The surface that this binder covers is mostly greasy. Methionines and alanines from helices, with neighbouring loop residues, form a hydrophobic patch, and an acidic strand and a polar asparagine lie beside it. The target is HPr, a bacterial phosphocarrier protein that relays phosphate during sugar uptake. The binder is a nanobody, a single antibody domain that makes contact mainly through three loops, CDR1, CDR2 and CDR3. All structures and binding outcomes here come from computation; none was measured in the laboratory.

Target sequence: MKIVTGIVKANNGLTARLSTQIVAEANRFKSKCTIKVMDEEADLKSIMNVMALVVPTGNKFSIIIEGDDEEKAELAFNKLLPEIDLQ
Starting binder sequence: EVQLVESGGGLVQPGGSLRLSCAASDYSFRSYVMGWYRQAPGKGREFVAAIAGNGITVYADSVKGRFTISRDNSKNTVYLQMNSLRAEDTAVYYCAAVHRGHIDSLYWGQGTQVTVSS

Backbone model:
Amino acid sequence: MKIVTGIVKANNGLTARLSTQIVAEANRFKSKCTIKVMDEEADLKSIMNVMALVVPTGNKFSIIIEGDDEEKAELAFNKLLPEIDLQ
Amino acid sequence: EVQLVESGGGLVQPGGSLRLSCAASDYSFRSYVMGWYRQAPGKGREFVAAIAGNGITVYADSVKGRFTISRDNSKNTVYLQMNSLRAEDTAVYYCAAVHRGHIDSLYWGQGTQVTVSS
């Protein structure tokens, strides 16, 4: 199990556009990917569920990764998140 | 919970157009992200398009420029305008919904068949 933490630095929070980028990254891996915000969880491979999250600017979130390729997925998210102002 | 009923599917020739509709039940429609998925025979369910309550849209690359998702919050209805249809668009199209901020389940309609054939 790997956990990647992030903070929404993007001006308009976790927007639909940013959600699309995170979901696309998650779908590159076989590992289960779950996003957690406060007490809510969503399948990070489901674009509609991630679009439904409410994550304002300044809020923290966690990505929980479980599977055979979890180390590769962890590296990918740690590279992506700062590039899109989510870390 | 929300109930979803799709309509507007049918048989259409390549290059043609169809407009799908999905009527949602009496719950707070504005609080839902609404969307469309499709499933061709023998394949998995594929994302097509989604629209948030504030009107922001997302499209799969395969349909961008040809399909337009829209919503009418006064009628609790989401639409998918499908233009320039191709044989590869043949599938059962499912309306989908998830409540903003309460994302424990994705709700599905029964599906409507779209067939693109000469």
């Amino acid at each position: 199990m790997k956990i990647v933490t992030g903070i929404v630095k993007a001006n308009n929070g976790l927007t639909a556009r940013l959600s699309t980028q995170i979901v696309a990254e998650a779908n590159r891996f076989k590992s289960k990917c779950t996003i957690k915000v406060m007490d809510e969880e969503a399948d990070l491979k489901s674009i509609m569920n991630v679009m439904a999250l409410v994550v304002p600017t300044g809020n923290k979130f966690s990505i929980i990764i479980e599977g055979d390729d979890e180390e590769k997925a962890e590296l990918a998210f740690n590279k992506l998140l700062p590039e899109i102002d989510l870390q | 919970e929300v109930q979803l009923v799709e309509s507007g599917g049918g048989l259409v020739q390549p290059g043609g157009s169809l407009r799908l509709s999905c009527a949602a039940s009496d719950y707070s429609f504005r609080s839902y992200v609404m969307g469309w998925y499709r499933q061709a025979p023998g394949k998995g369910r594929e994302f097509v398009a989604a629209i948030a309550g504030n009107g922001i849209t997302v499209y799969a690359d395969s349909v961008k420029g040809r399909f337009t998702i829209s919503r009418d919050n006064s009628k609790n209805t989401v639409y998918l305008q499908m233009n320039s249809l191709r044989a590869e668009d043949t599938a059962v199209y499912y309306c989908a919904a998830v409540h903003r901020g309460h994302i424990d389940s994705l709700y599905w309609g029964q599906g409507t068949q779209v067939t693109v054939s000469s």

Residues are numbered sequentially along each chain. In the starting model, binder Val33 (CDR1), Ala50 (CDR2), Val98 (CDR3) and framework Tyr37 all rest against target Met48. Val33 and Ala50 also reach Met51, as does Val58 (CDR2), while framework Phe47 covers Ile47. In CDR3, Ala96 and Leu106 add to the cover on Met48, Arg100 lies on Ala52, and Ile103 sits on Ala52 and Leu53 while its backbone hydrogen-bonds to Asn49.

The template is the best design so far. Every trial starts from it, and substitutions are carried forward only when the prediction improves.

### Trial 1: positions 52 and 102

What happens when CDR2 changes at alanine 52 to tryptophan, and CDR3 at histidine 102 to glutamate?

Result: The pair comes out far behind in the prediction, and the template stays. Ala52 had only grazed target Met51, and His102 had only grazed Glu40. The model finds no trustworthy pose for the variant, so its new contacts cannot be read. One possible reason is charge: Glu102 would put a negative side chain near the target's own Glu40.

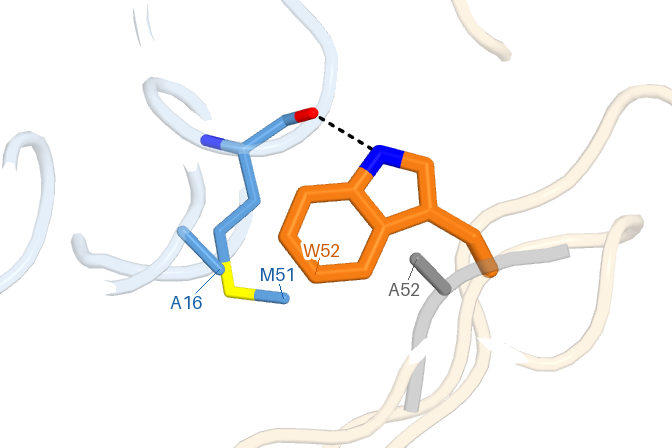
Alanine 52 to tryptophan near target Ala16 and Met51, with the old side chain in gray, the new one in orange and the target in blue. Only one of the repeated predictions is pictured each time, with dashes for its possible hydrogen bonds; the text goes by what most predictions agree on, which may be fewer bonds.

### Trial 2: positions 35 and 103

How does the template respond to glycine 35 to phenylalanine in CDR1, together with isoleucine 103 to valine in CDR3?

Result: This double substitution is predicted to diminish binding severely, so it is dropped. Gly35 had lightly touched Met48, while Ile103 covered Ala52 and Leu53 and held Asn49 through its backbone. No reliable pose remains. Phenylalanine is far larger than glycine, so crowding at position 35 may contribute, but the pair cannot be separated.

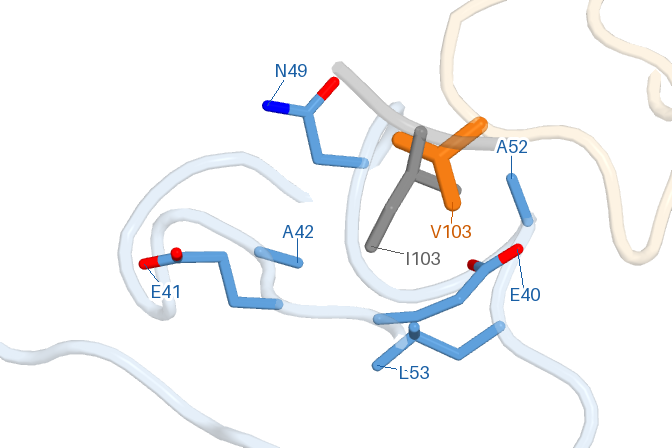
Isoleucine 103 to valine, with target Glu40, Asn49, Ala52 and Leu53 among the residues drawn.

### Trial 3: positions 96 and 98

Can CDR3 take larger side chains at two contact positions, with alanine 96 to methionine and valine 98 to phenylalanine?

Result: The variant is predicted to destabilize the complex badly, and the template is unchanged. Ala96 had rested on Met48, and Val98 had covered Met48, Asn49 and Ala52. The variant has no dependable pose. Both newcomers are bulkier, so a lack of room is a reasonable inference, though not one the model shows directly.

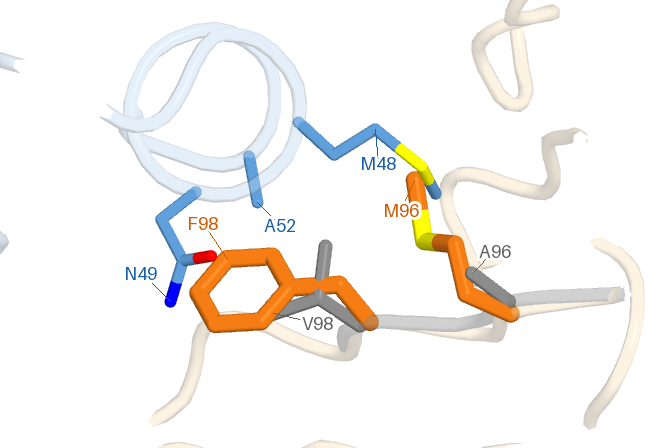
Alanine 96 to methionine and valine 98 to phenylalanine, laid onto the earlier design's pose beside target Met48, Asn49 and Ala52.

### Trial 4: positions 35 and 101

What if glycine 35 to threonine in CDR1 is combined with glycine 101 to glutamine in CDR3?

Result: The combination is expected to hurt binding a great deal, and it is not kept. Gly35 had touched Met48 lightly, and Gly101 had skimmed Glu40 and Ala52. The modelled placement is too uncertain to read. Both substitutions add a side chain where there was none, which may cost space at either site.

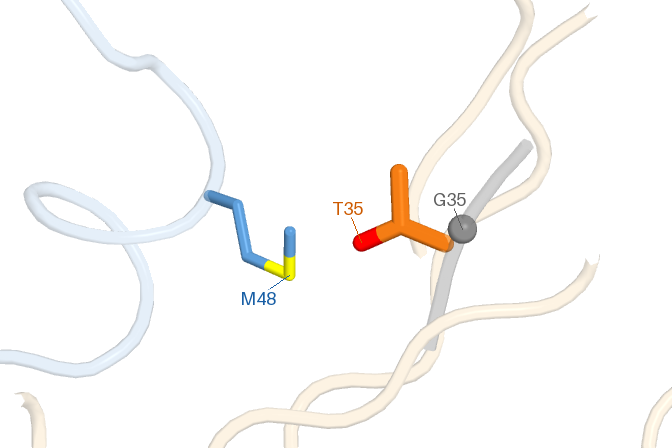
Glycine 35 to threonine, close to target Met48.

### Trial 5: positions 101 and 102

Does the CDR3 tip tolerate glycine 101 to glutamate alongside histidine 102 to phenylalanine?

Result: The prediction comes out level with the template, which therefore stays. The two original residues had made only slight contact, Gly101 with Glu40 and Ala52, and His102 with Glu40. Their replacements make no lasting contact with the target at all. Little was there to lose, which probably explains the small effect.

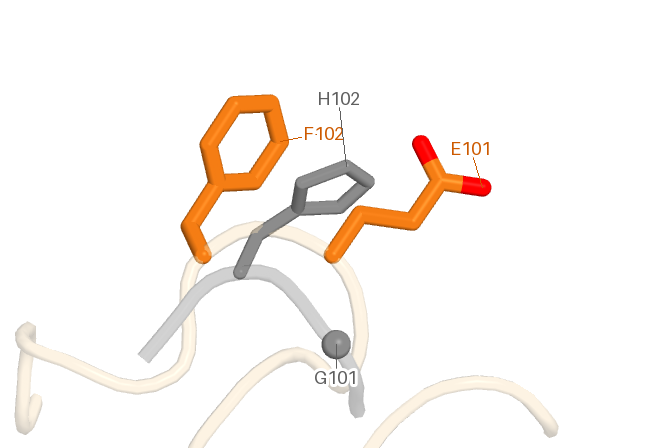
Glycine 101 to glutamate and histidine 102 to phenylalanine, with the old binder laid onto the new pose and no target residue near enough to draw.

### Trial 6: positions 101 and 104

What do two serines do in CDR3, with glycine 101 to serine and aspartate 104 to serine?

Result: The pair comes out ahead in the prediction and becomes the new template. Ser101 loses the faint touch that Gly101 had on Glu40 and Ala52. Asp104 had no steady contact, whereas Ser104 now lightly meets Glu41 and Asn49. Removing a negative charge beside an acidic strand plausibly helps, but the pair was tested only together.

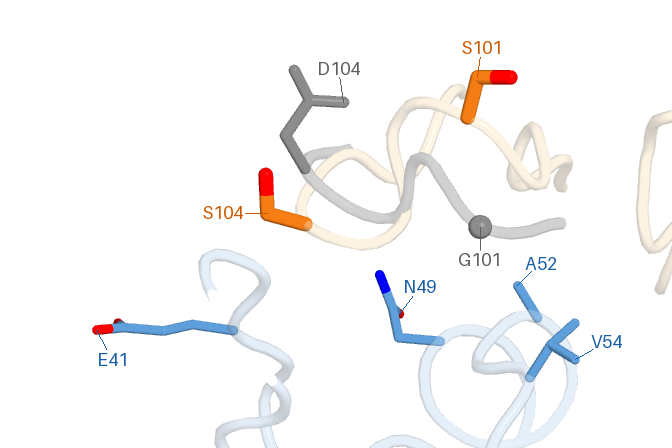
Glycine 101 to serine and aspartate 104 to serine, with target Glu41, Asn49, Ala52 and Val54.

### Trial 7: positions 97 and 98

How does CDR3 fare with alanine 97 to aspartate and valine 98 to phenylalanine?

Result: Binding is predicted to fall sharply, so both substitutions are discarded. Ala97 had brushed Met48, and Val98 had covered Met48, Asn49 and Ala52. The model cannot place the variant with confidence. A charged aspartate suits a greasy methionine poorly, which may be part of the cause, but phenylalanine 98 arrived with it.

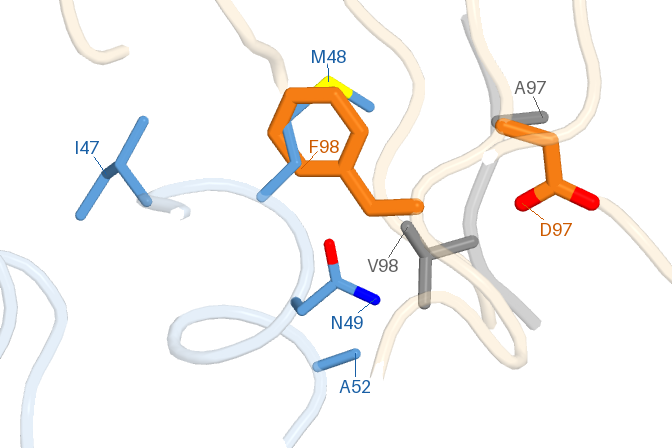
Alanine 97 to aspartate and valine 98 to phenylalanine, laid onto the earlier design's pose near target Ile47, Met48, Asn49 and Ala52.

### Trial 8: positions 35 and 103

What follows from glycine 35 to arginine in CDR1 with isoleucine 103 to valine in CDR3?

Result: The variant lands far behind in the prediction, and the template holds. Gly35 still only touches Met48 lightly. Ile103 now lies against Glu40 and Glu41 as well as Ala52 and Leu53, and keeps its backbone bond to Asn49. No credible pose survives the change. Arginine is large and charged, a doubtful neighbour for Met48, but its share of the loss is unknown.

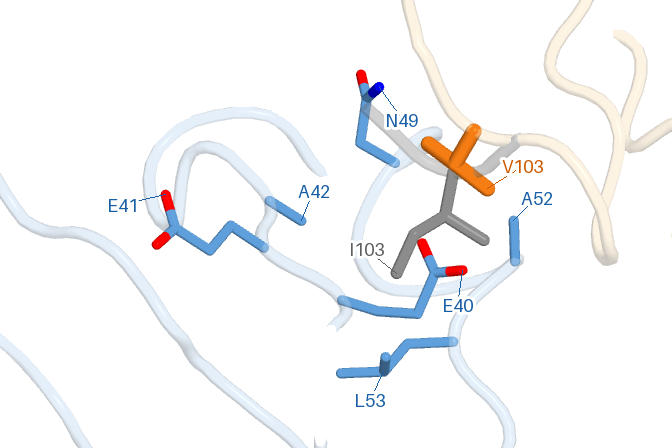
Isoleucine 103 to valine, laid onto the earlier design's pose beside target Glu40, Glu41, Asn49, Ala52 and Leu53.

### Trial 9: position 106

Does it matter whether CDR3 carries leucine or methionine here, with leucine 106 to methionine?

Result: Predicted binding is essentially unchanged, so the template stays. Leu106 rests on Met48, and Met106 does the same. Both side chains are hydrophobic and similar in size, which fits the even outcome.

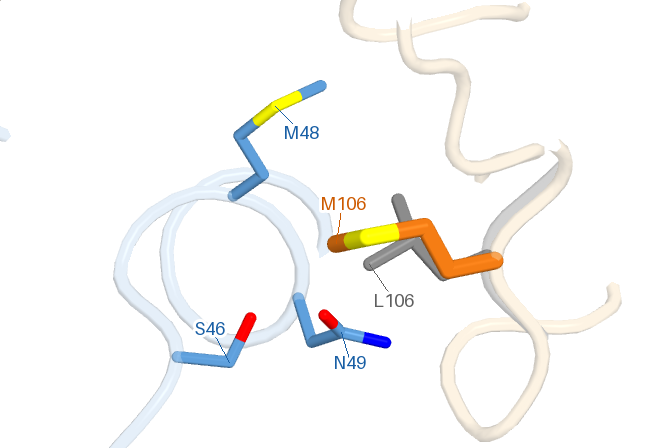
Leucine 106 to methionine, with target Ser46, Met48 and Asn49.

### Trial 10: position 100

Is the positive charge in CDR3 needed, or will arginine 100 to leucine do as well?

Result: The substitution is expected neither to help nor to hurt noticeably, and it is not carried forward. In the current template, Arg100 makes only slight contact with Ala52 and Val54. Leu100 settles more firmly on Ala52, as a hydrophobic side chain can, yet this brings no predicted gain.

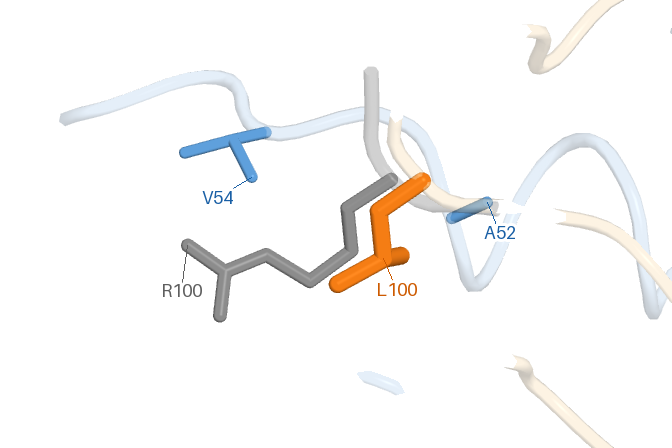
Arginine 100 to leucine, near target Ala52 and Val54.

### Trial 11: positions 98 and 104

What becomes of CDR3 with valine 98 to phenylalanine and serine 104 to threonine?

Result: The pair is predicted to weaken the complex greatly, and the template remains. Here the pose is readable. Phe98 keeps Val98's contacts with Met48, Asn49 and Ala52, and Thr104 gains a backbone hydrogen bond to Asn49. Arg100 also forms a salt bridge with Glu40 and rests on Ala52. In exchange, Ile103 loses its backbone bond to Asn49 and its packing on Glu40 and Ala52. The added bulk may have shifted the loop.

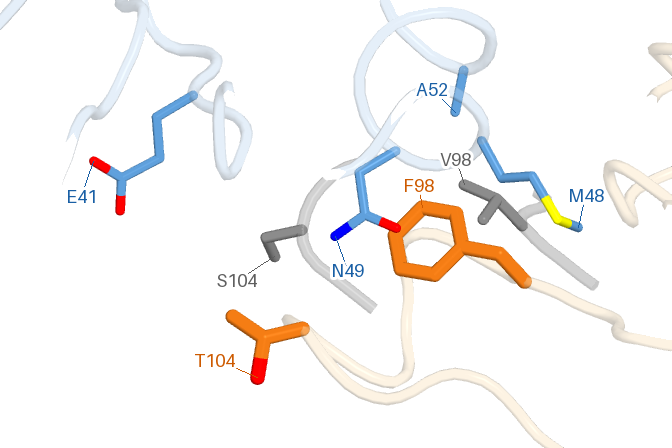
Valine 98 to phenylalanine and serine 104 to threonine, with target Glu41, Met48, Asn49 and Ala52.

### Trial 12: positions 35 and 58

How does the template cope with glycine 35 to glutamine in CDR1 and valine 58 to alanine in CDR2?

Result: The double substitution comes out far behind, and neither part is kept. Gly35 had touched Met48 lightly, and Val58 had covered Met51. The variant's pose is too unsure to interpret. Alanine offers less hydrophobic surface than valine, a possible loss at Met51, but glutamine 35 could be equally responsible.

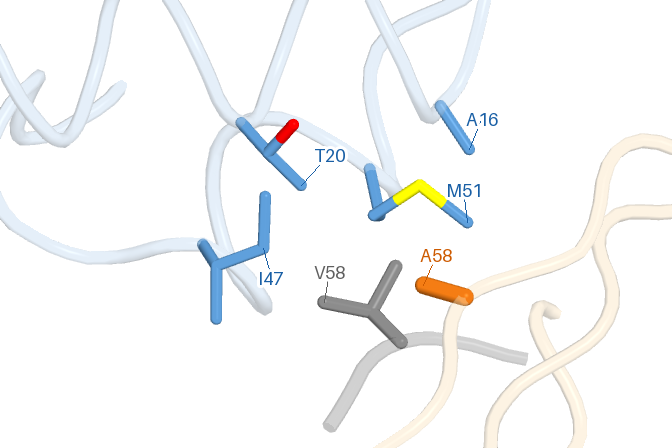
Valine 58 to alanine, near target Ala16, Thr20, Ile47 and Met51.

### Trial 13: position 104

Would an aromatic ring serve CDR3 better than a small hydroxyl side chain, with serine 104 to tyrosine?

Result: This single substitution is predicted to diminish binding plainly, so serine stays. Ser104 and Tyr104 both make the same slight contacts with Glu41 and Asn49. The contacts therefore do not explain the drop; tyrosine's much greater size is only a possible cause.

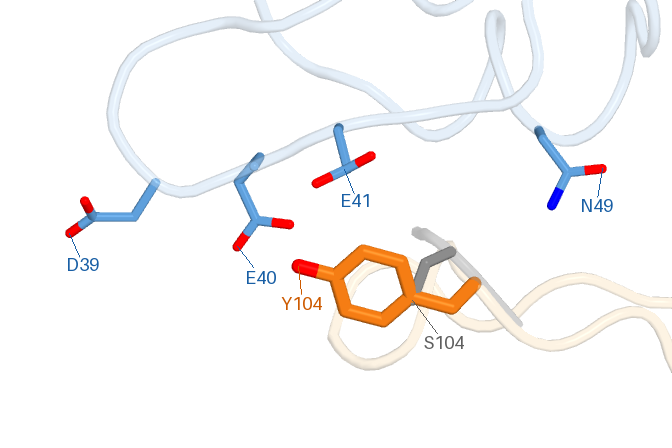
Serine 104 to tyrosine, with target Asp39, Glu40, Glu41 and Asn49.

### Trial 14: position 100

What does an aromatic side chain do at the other end of this stretch of CDR3, with arginine 100 to tyrosine?

Result: The prediction shows no real difference, and the template is retained. Arg100 had only skimmed Ala52 and Val54, while Tyr100 lies more fully on Ala52. As with leucine at this position, the extra contact with one small alanine does not appear to be worth much.

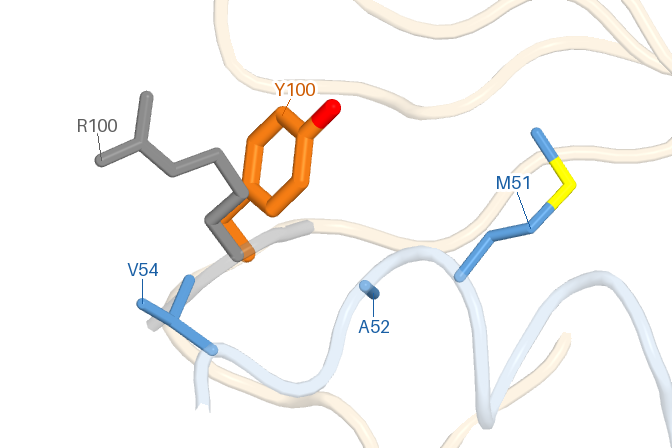
Arginine 100 to tyrosine, with target Met51, Ala52 and Val54.

### Trial 15: position 56

Can CDR2 trade a greasy side chain for a charged one, with isoleucine 56 to glutamate?

Result: The substitution is predicted to boost binding, and it joins the template. Ile56 had made only passing contact with Ala16 and Met51. The side chain of Glu56 hydrogen-bonds to the backbone of Ala16 and also rests against that residue. Glutamate can form this polar bond and isoleucine cannot, which probably accounts for the gain.

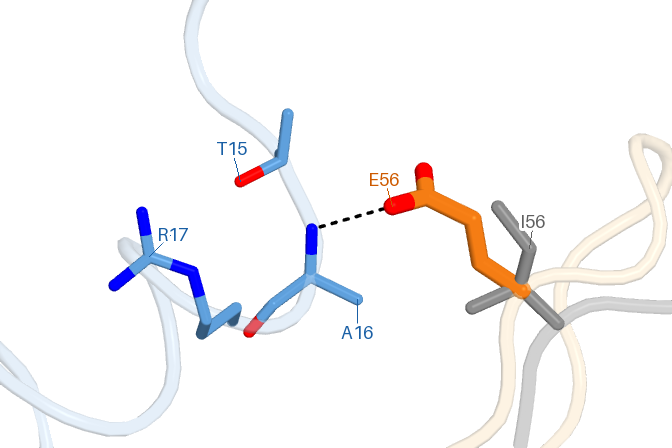
Isoleucine 56 to glutamate, with target Thr15, Ala16 and Arg17.

### Trial 16: positions 52 and 103

What is the effect of alanine 52 to lysine in CDR2 with isoleucine 103 to proline in CDR3?

Result: The pair is predicted to stabilize the complex, and both substitutions enter the template. Lys52 lies along Met51, which Ala52 had merely grazed. Pro103 keeps the backbone bond to Asn49 and the packing on Glu40, Ala52 and Leu53, but gives up Glu41. Leu106 also lets go of Met48. The longer side chain at 52 may help, though the gain cannot be divided between the two.

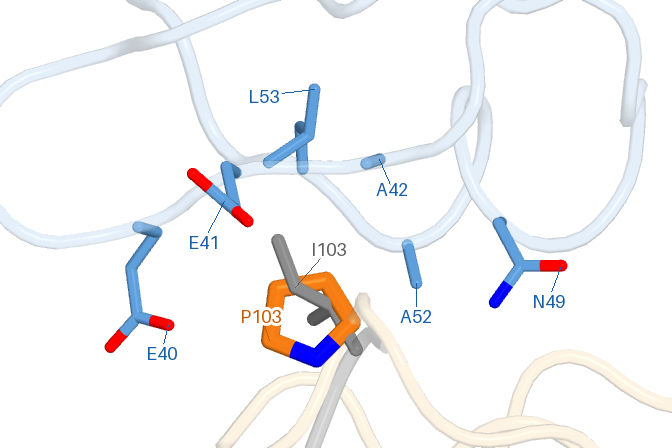
Isoleucine 103 to proline, with target Glu40, Glu41, Asn49, Ala52 and Leu53.

### Trial 17: positions 33 and 105

How does the interface respond to valine 33 to serine in CDR1 and serine 105 to asparagine in CDR3?

Result: The variant is expected to hurt binding heavily, and the template is kept. Val33 had covered Met48, Met51 and Ala52; Ser33 only skims them. Asn105 loses the backbone bond that Ser105 made to Asn49. Ala50 and Ala96 also come off Met48. Lys52 gains a side-chain bond to the backbone of Met51, and Leu106 returns to Met48, but neither makes up the deficit. Serine's small polar side chain is a poor match for a hydrophobic patch, a likely part of the loss.

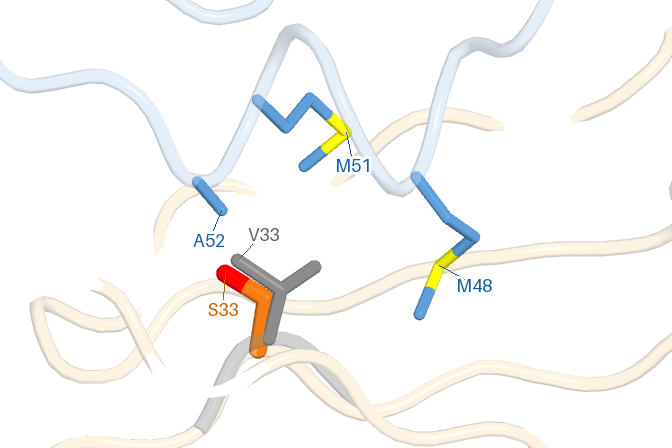
Valine 33 to serine, facing target Met48, Met51 and Ala52.

### Trial 18: position 28

Does serine 28 to threonine in CDR1 make any difference?

Result: It comes out level with the template, which stays as it is. Neither Ser28 nor Thr28 has steady contact with the target, so a small change here has little to act on.

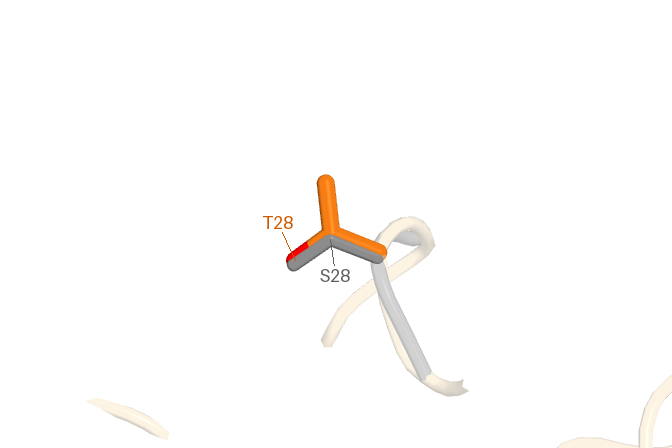
Serine 28 to threonine, with no target residue near enough to draw.

### The overall best

The best design is the template set in trial 16. It carries lysine 52, glutamate 56, serine 101, proline 103 and serine 104, and it is predicted to bind far better than the starting design.

Final binder sequence: EVQLVESGGGLVQPGGSLRLSCAASDYSFRSYVMGWYRQAPGKGREFVAAIKGNGETVYADSVKGRFTISRDNSKNTVYLQMNSLRAEDTAVYYCAAVHRSHPSSLYWGQGTQVTVSS

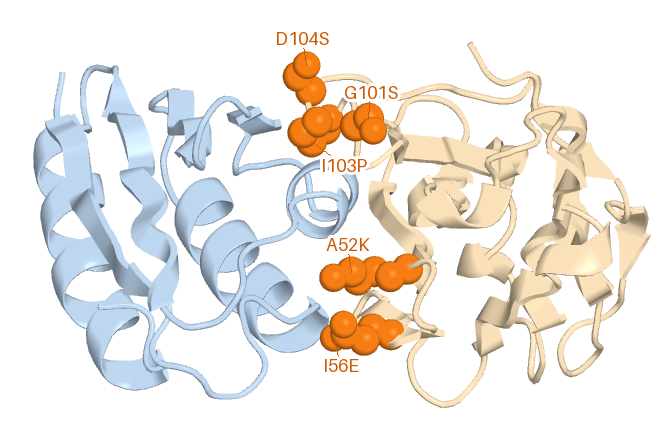
The whole final complex, with the target in pale blue, the binder in pale orange and the side chains that differ from the start as orange spheres.

### What this target wants from a binder

The predictions favor small or medium hydrophobic side chains over Met48, Met51 and Ala52. Val33, Ala50, Val58, Ala96 and Val98 supply them, with framework Tyr37 and Phe47 alongside. Keep valine at 98: phenylalanine fell far behind in all three trials, though always with a partner. Serine at 33 and alanine at 58 also belonged to losing pairs.

Leave glycine at 35. Phenylalanine, threonine, arginine and glutamine all failed there, again never alone.

At the CDR2 edge, the clearest single lesson is glutamate 56, whose side chain bonds to the backbone of Ala16. Lysine 52 reaches Met51 and is favored together with proline 103.

Near Asn49, favor a CDR3 loop that keeps the backbone bonds from positions 103 and 105. Serine suits position 104, where tyrosine alone was worse. Positions 28, 100 and 106 tolerated the substitutions tried, so they are less promising places to seek gains.

Above all, avoid adding bulk where the fit is close, or polar side chains where the patch is greasy.